# Designing a minibinder against an acyl-CoA thioesterase

A tyrosine sits near the end of an exposed β-strand on our target, an acyl-CoA thioesterase from Flavobacteriaceae. It offers a binder both backbone hydrogen bonds and an aromatic ring to lean on. All structures and binding outcomes here are computational estimates, and none has been measured.

Target sequence: MKYYTTTLEVEHEDLDALNHVNNVRYVQWVQDVAGAHWNSMATSEMKKRYFWVVIRHTVDYKSPAQLHDFINVRTFVEKSEGATSTRIVEMFNSETDKLIMRAETIWCLISRRSKRPVRITDEIVKLFN

Starting 63-residue minibinder: MDYDASITIDFPNYEELADLEIGEEYPFIYKSNDDYYRVTIWLAEDADGDEFYMFEIEEIDYN

Structure prediction before any mutation:
């Protein structure tokens, strides 16, 4: 499987009243990194033919992140089956390597033309292997 | 938020989302254990004009 990685810094607007990163921000980051990975690997034709919708999102929160923490984010597709793809996103404190959170998101591939689920092609599967 | 907590959200069927216009929101309330979440889905557009669905999850007091 192929990993996509990026690093981000916790900013003031990411925090809740306890000065920890809030849940809404983690969800946004999970979506951002999944989209970035797809956009980095998919052809223009694939992007014009398909889009992804979420079926299920599971998050395990392990430890907090705080202002000015640097977070190492990695993501990969764990498996693809029929029209669905299971994506893992993991976030680590860059300094301590401590796991901040792990998310499992089940994405469904939709044809832009038909607006219905379609089988993930071998070409798309190979992008993430 | 609580640590070592696991939260799972099941999303609406894609057919309920198919007719959203750019920027239109689809909110719903989801209960996981004793906690409630407001989930909002919306259709967004990237710089190339390609549409994609976004979502946001907010823990709420449902009382």
């Amino acid at each position: 499987m192929k990993y996509y990685t990026t690093t981000l810094e916790v900013e003031h607007e990411d925090l809740d009243a306890l000065n920890h990163v809030n849940n809404v921000r983690y969800v946004q980051w999970v979506q951002d990194v999944a989209g970035a990975h797809w956009n980095s690997m998919a052809t223009s034709e694939m992007k014009k033919r398909y889009f992804w919708v979420v079926i299920r999102h599971t998050v395990d929160y392990k430890s907090p992140a705080q202002l000015h923490d640097f977070i190492n984010v990695r993501t990969f597709v764990e498996k693809s089956e029929g029209a669905t793809s299971t994506r893992i996103v993991e976030m680590f404190n860059s300094e301590t390597d401590k796991l901040i959170m792990r998310a499992e998101t089940i994405w469904c591939l939709i044809s832009r033309r038909s607006k219905r689920p379609v089988r993930i092609t071998d070409e798309i599967v190979k992008l993430f292997n | 938020m609580d640590y070592d907590a696991s939260i799972t959200i099941d999303f609406p069927n894609y057919e309920e989302l198919a007719d959203l216009e750019i920027g239109e929101e689809y909110p719903f309330i989801y209960k996981s254990n004793d906690d409630y979440y407001r989930v909002t889905i919306w259709l967004a557009e990237d710089a190339d004009g390609d549409e994609f669905y976004m979502f946001e999850i907010e823990e709420i007091d449902y009382n």

The binder's first strand pairs with the target strand running from I55 to that tyrosine, Y61. Its fourth strand lies against the target helix bearing V24, V27 and Q31. Each trial edits the working design, meaning the best so far, and is compared with it.

## Trial 1: I7V

Binder I7, in the first strand, pairs with the backbone of target V59 and rests against Y61. Shortening it to valine brings a predicted decline in binding. The variant cannot be placed confidently on the target. Valine suits strands, so the likely cost is reduced reach toward Y61.

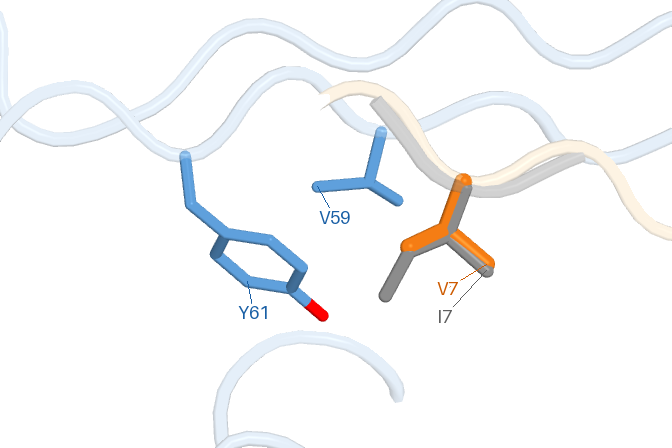
I7V beside target V59 and Y61, with the old side chain gray, the new one orange and target residues blue. The close-ups each come from a single predicted structure, whose polar contacts are dashed; a bond that most other predictions lack is treated as absent in the text.

## Trial 2: M1S+I7N+I9W

The binder's N-terminal M1 touches target N23, Y26 and Y61, while I7 and I9 pair with V59 and H57. Predicted affinity after M1S+I7N+I9W is sharply reduced, and no reliable binding geometry emerges. Two greasy side chains turn polar and another grows bulky, so we cannot separate the causes.

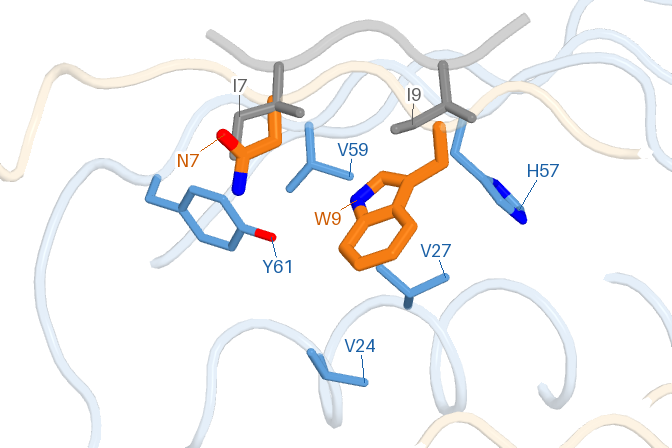
I9W and I7N near target V24, V27, H57, V59 and Y61.

## Trial 3: A5Q

Binder A5, in the first strand, hydrogen-bonds to target Y61 through its backbone. Per the model, A5Q probably impairs recognition of the target. The bound arrangement becomes uncertain. Glutamine can make the same backbone bond, so the contacts do not explain this.

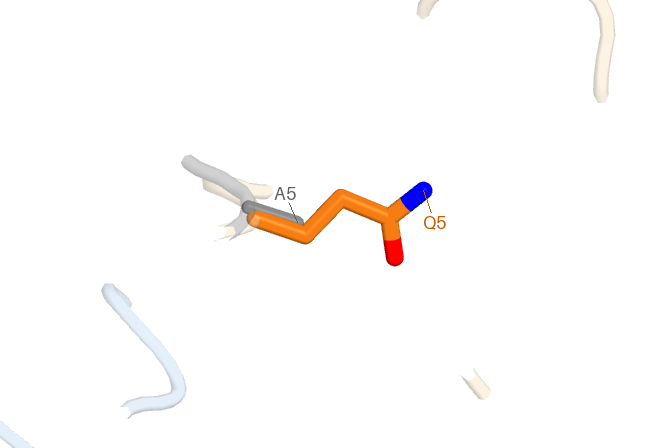
A5Q, with no target residue close enough to draw.

## Trial 4: S6W

Binder S6, next along the strand, hydrogen-bonds to target D60. By the model's reckoning, S6W is a much weaker binder than the working design, with no trustworthy placement. A large indole is probably a poor substitute for a small hydroxyl beside this carboxylate.

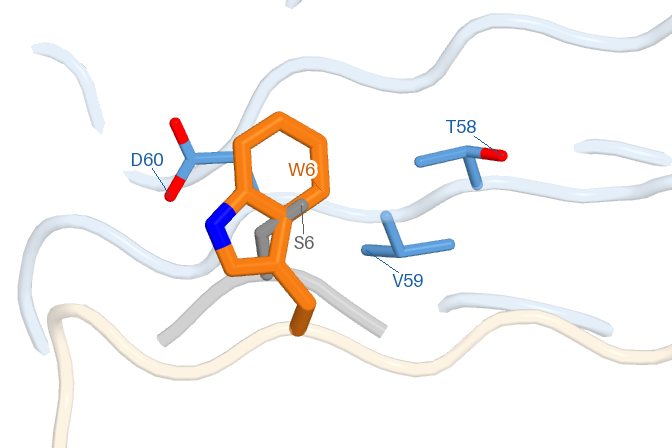
S6W opposite target T58, V59 and D60.

## Trial 5: F11V+A18P+D50Q

Binder F11, in the first strand, packs against target V54 and I55 and pairs with the I55 backbone. Loop residue A18 grazes target K115, and fourth-strand D50 grazes K47 and R112. As I read the prediction, F11V+A18P+D50Q is a large loss for binding. No convincing complex results. The missing ring is a natural suspect, but the edits are confounded.

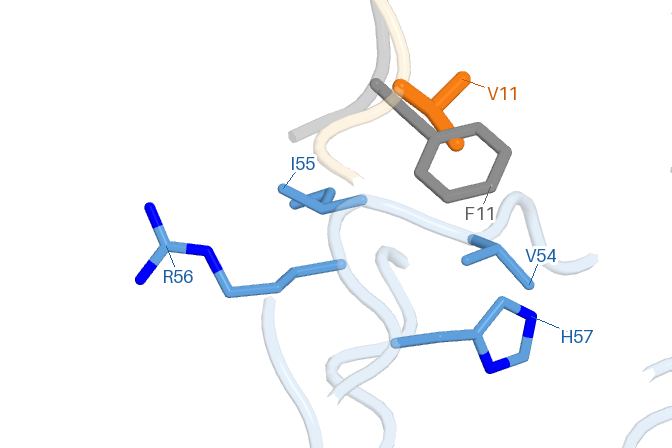
F11V beside target V54, I55, R56 and H57.

## Trial 6: M1S

Here only the terminal methionine changes, the one touching target N23, Y26 and Y61. With M1S, the modelled binder may well bind less avidly, and its position is poorly defined. Serine presumably cannot cover those aromatic rings as a long, flexible methionine does.

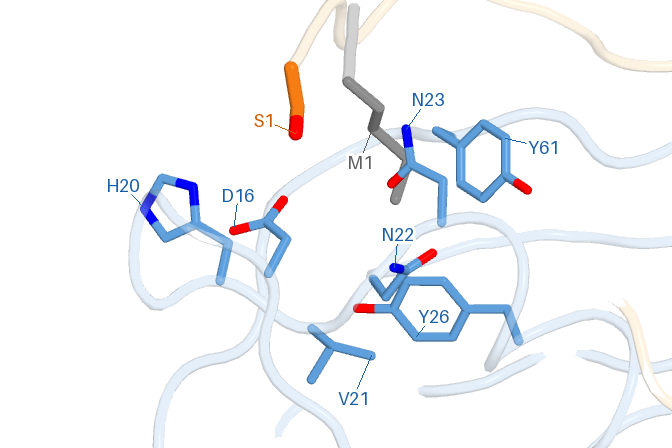
M1S near target D16, H20, V21, N22, N23, Y26 and Y61.

## Trial 7: I9S

Binder I9 pairs with the backbone of target H57, midway along the strand. We change it to serine, and the computed outcome is a steep decline, without a dependable pose. Serine is smaller and less inclined to form strands, so it may undermine the pairing or the binder's own fold.

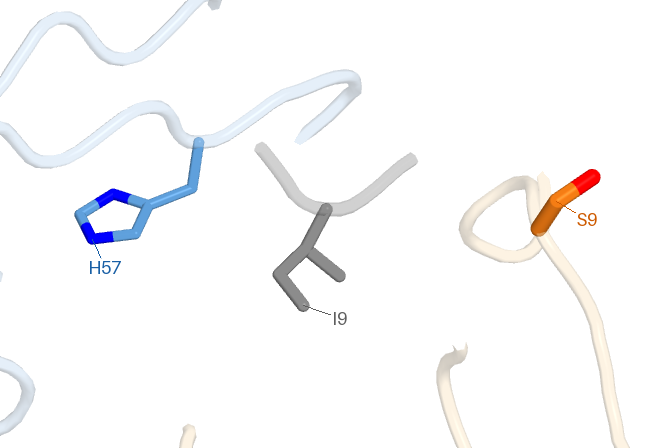
I9S near target H57, with the variant laid onto the earlier design's pose.

## Trial 8: F11P

Binder F11 meets target V54 and I55 with its side chain and I55 with its backbone. Expected affinity after F11P is greatly reduced, and the model settles on no clear complex. Proline lacks both the aromatic ring and a backbone NH, so it probably disturbs packing and strand pairing together.

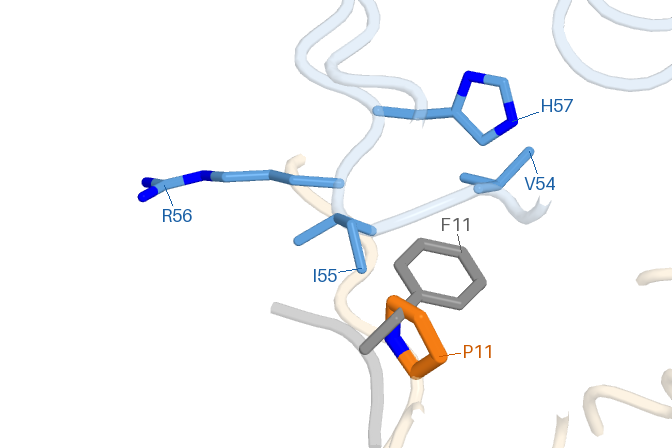
F11P alongside target V54, I55, R56 and H57.

## Trial 9: Y14L

Binder Y14, in the loop after the first strand, lies against target I110, R116 and P117. Per the model, Y14L probably impairs recognition severely. Its docking is unresolved. Leucine is still hydrophobic, which suggests that this patch prefers tyrosine's broad ring or its polar tip.

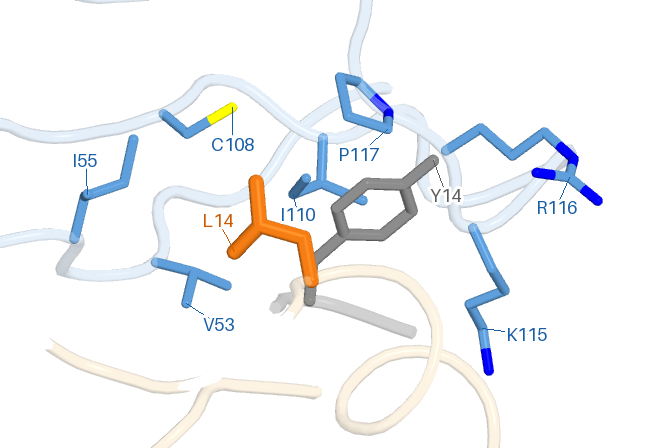
Y14L among target V53, I55, C108, I110, K115, R116 and P117.

## Trial 10: D2Q+T8L+E51R

Binder D2, in the N-terminal loop, brushes target Y61. First-strand T8 touches R56 and hydrogen-bonds to T58, and fourth-strand E51 makes a backbone hydrogen bond to R112. The model reckons D2Q+T8L+E51R a far weaker binder than the working design and cannot position it reliably. Losing the threonine hydroxyl or placing arginine near R112 could be responsible, but neither is isolated.

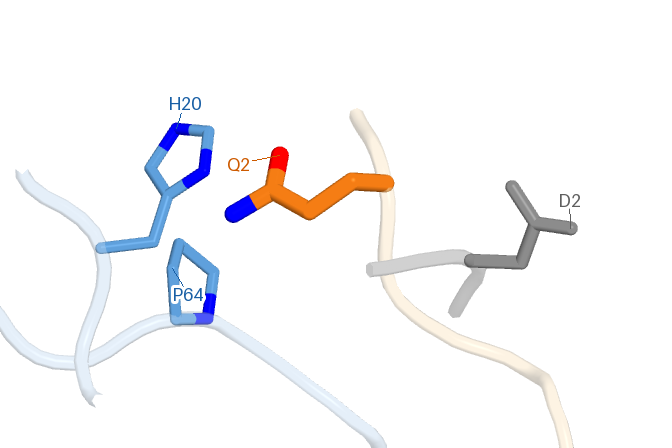
D2Q near target H20 and P64.

## Trial 11: D4K+A5K+D50N

Binder D4 and A5 pair with the backbone of target Y61, and D4 forms a salt bridge with K62. D50 lightly touches target K47 and R112. As I read the prediction, D4K+A5K+D50N is a large gain for binding, and it becomes the working design.

Both lysines keep the backbone pairing, the salt bridge disappears, and N50 also grazes K48. Binder Y14 trades target P117 for F51, V53 and K115. Making this very acidic binder less negative may help, although the nearby target lysines make simple charge matching an unconvincing explanation. No single edit can take the credit.

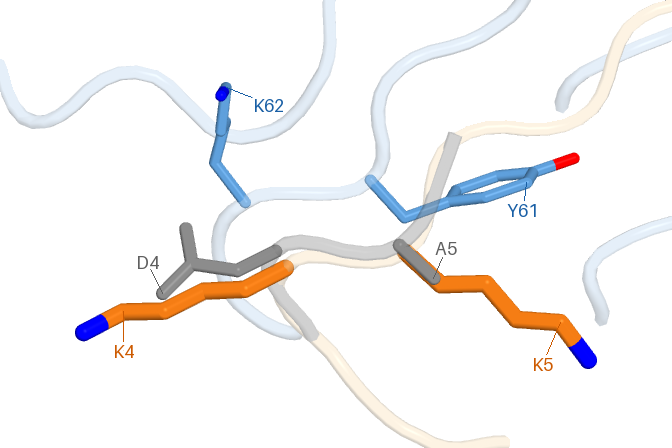
A5K and D4K beside target Y61 and K62.

## Trial 12: Y3F+F11L+E58A

Binder Y3, in the N-terminal loop, rests on target Y61 through P64. F11 covers V54 and I55, and fourth-strand E58 just reaches V24. With Y3F+F11L+E58A, the modelled binder may well bind far less avidly. Its placement is again uncertain. Every variant lacking F11 has fared badly, which points to that ring, though leucine is not tested alone.

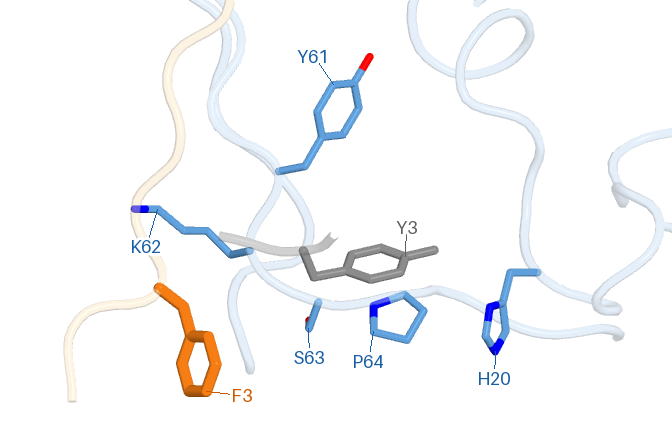
Y3F near target H20 and Y61 through P64, with the variant laid onto the earlier design's pose.

## Trial 13: S6T+N50L+E51P

Binder S6 hydrogen-bonds to target D60, N50 skims K47, K48 and R112, and the E51 backbone bonds to R112. We make all three substitutions, and the predicted outcome is essentially no change. The working design stays.

T6 keeps the hydrogen bond and adds packing on D60, L50 presses against all three basic residues, and P51 retains the backbone bond. Meanwhile, binder Y14 shifts from target F51 and V53 toward R116 and P117. Threonine plausibly fits where tryptophan does not because it preserves a small hydroxyl side chain.

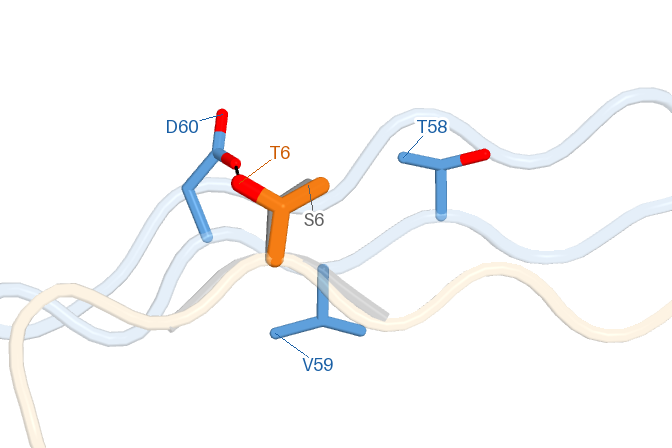
S6T opposite target T58, V59 and D60.

## Trial 14: M54R

Binder M54, in the fourth strand, lies against Q31 on the target helix. Computed affinity after M54R is improved, and the edit is carried forward. Arginine keeps the Q31 contact and adds a salt bridge to target D32, while binder T8 loses its packing on T58. The likely advantage is a long side chain that preserves packing and ends in a complementary charge.

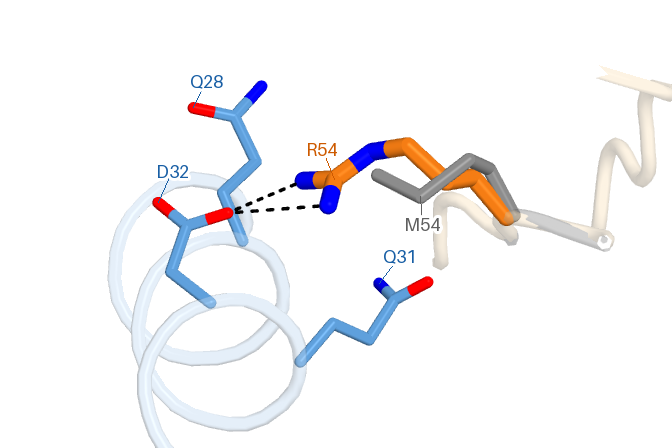
M54R facing target Q28, Q31 and D32.

## Trial 15: P12A

Binder P12, in the loop just after F11, has no lasting contact with the target. Per the model, P12A probably damages recognition badly. Alanine makes no steady contact either, but binder Y14 exchanges target F51 for P117, and binder F55 picks up W107. These shifts hardly explain so large a drop. Proline may help by stiffening the loop between F11 and Y14.

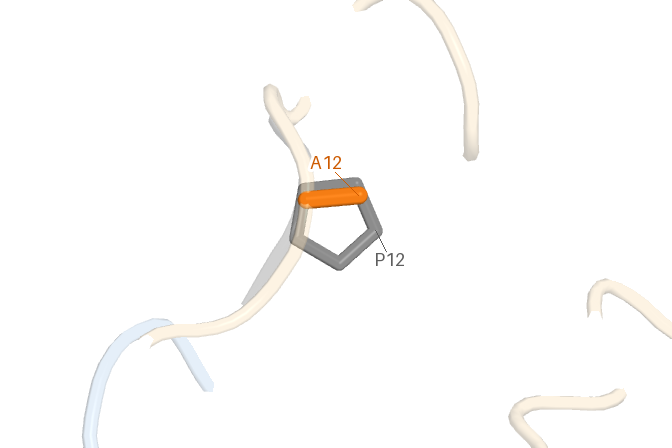
P12A, with no target residue near enough to draw.

## Trial 16: R54F

Binder R54 packs against target Q31 and forms a salt bridge with D32. By the model's reckoning, R54F binds much more weakly than the working design. Phenylalanine only grazes Q31, and the bridge is gone. Binder Y14 slides toward target R116 and P117, and binder E51 gains a salt bridge to R112 without rescuing the variant. This polar patch appears to suit arginine better than either methionine or a rigid ring.

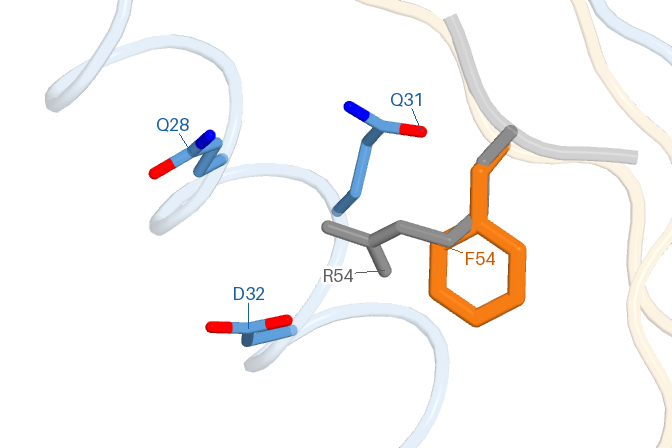
R54F facing target Q28, Q31 and D32.

## Trial 17: L17Y

Binder L17, in the same loop as Y14, makes no persistent target contact. I read the prediction for L17Y as a gain for binding, and we keep it. Tyrosine just reaches target V53 and V54, and binder M1 gains packing on N23. The longer side chain may extend the hydrophobic interface, though such light contact is only a partial explanation.

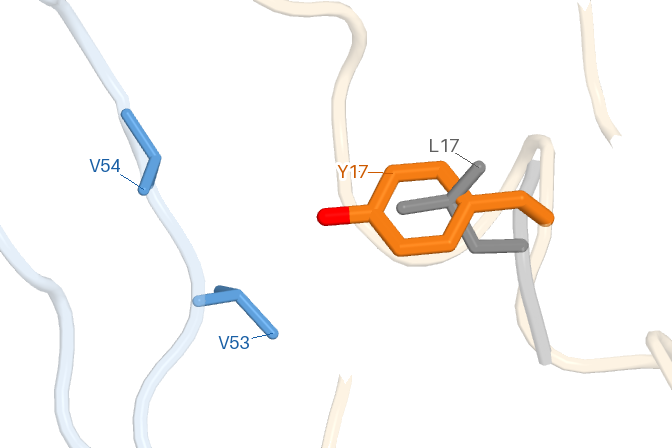
L17Y near target V53 and V54.

## Trial 18: K4S

Binder K4, in the first strand, pairs with the backbone of target Y61. With K4S, the modelled binder may well bind just as before, so the working design stays. S4 merely brushes Y61, while binder I7 gains packing on target V59 and binder F55 on W107. Lysine itself seems dispensable here, and its charge is unlikely to explain trial 11 alone.

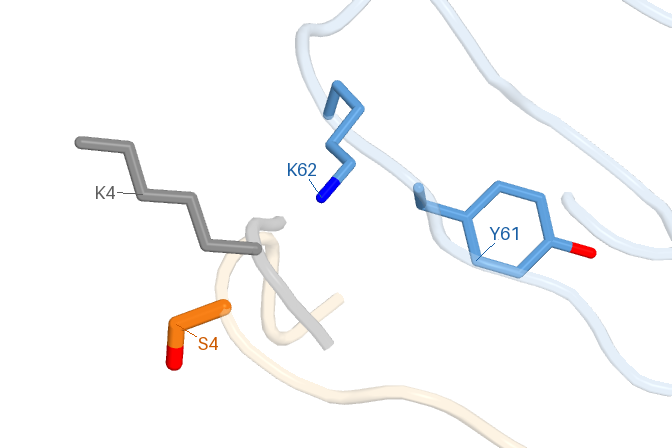
K4S beside target Y61 and K62.

## Trial 19: Y3P

Binder Y3 now lies across the target loop of K62, S63 and P64. We change it to proline, and the predicted outcome is about the same, so the edit is not retained. P3 touches only P64. The wider tyrosine contact apparently adds little, which also makes Y3F a less likely culprit in trial 12.

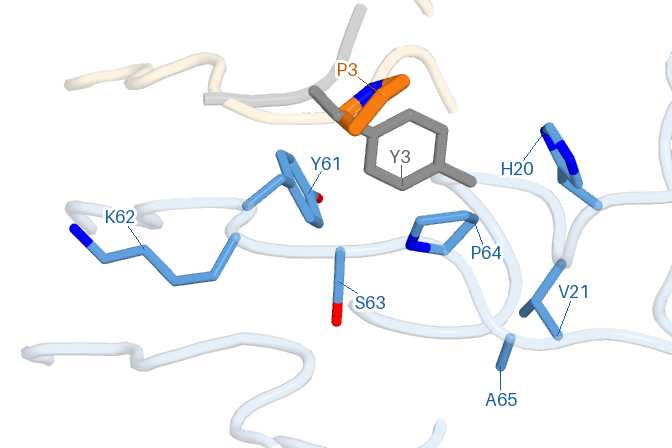
Y3P near target H20, V21 and Y61 through A65.

## What this target wants from a binder

The best design comes from trial 17 and carries D4K+A5K+L17Y+D50N+M54R. It is predicted to bind far better than the start, with a confidently modelled interface.

Final sequence: MDYKKSITIDFPNYEEYADLEIGEEYPFIYKSNDDYYRVTIWLAEDADGNEFYRFEIEEIDYN

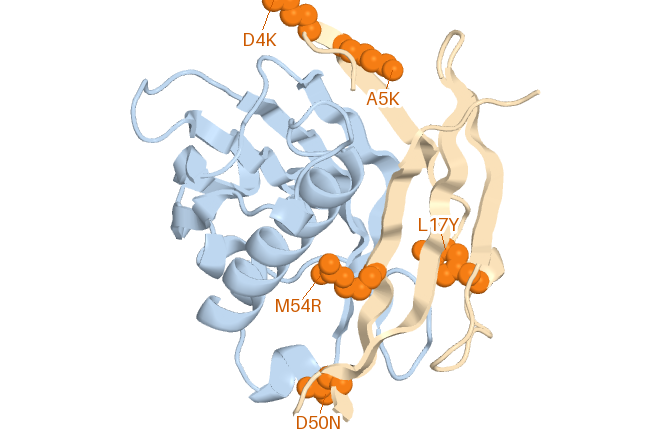
The final complex, with the target pale blue, the binder pale orange and side chains that differ from the start as orange spheres.

The predictions favor a binder strand paired along target I55 to Y61, with sizeable hydrophobic side chains at binder M1, I7 and I9. They favor a small hydroxyl at position 6 opposite target D60, and aromatic rings at F11, against V54 and I55, and Y14, near I110. P12 seems to support that loop, and Y17 extends it toward target V53 and V54.

On the helical side, the models favor arginine at position 54, reaching target D32. Neighboring binder Y53, F55 and I57 provide hydrophobic packing, though they were never varied. K4, K5 and N50 are favored as a group, while positions 3 and 4 each tolerate a smaller replacement.

The predictions argue against shrinking the hydrophobic anchors, putting proline at 11 or removing it from 12, and placing a bulky ring opposite either target D60 or D32.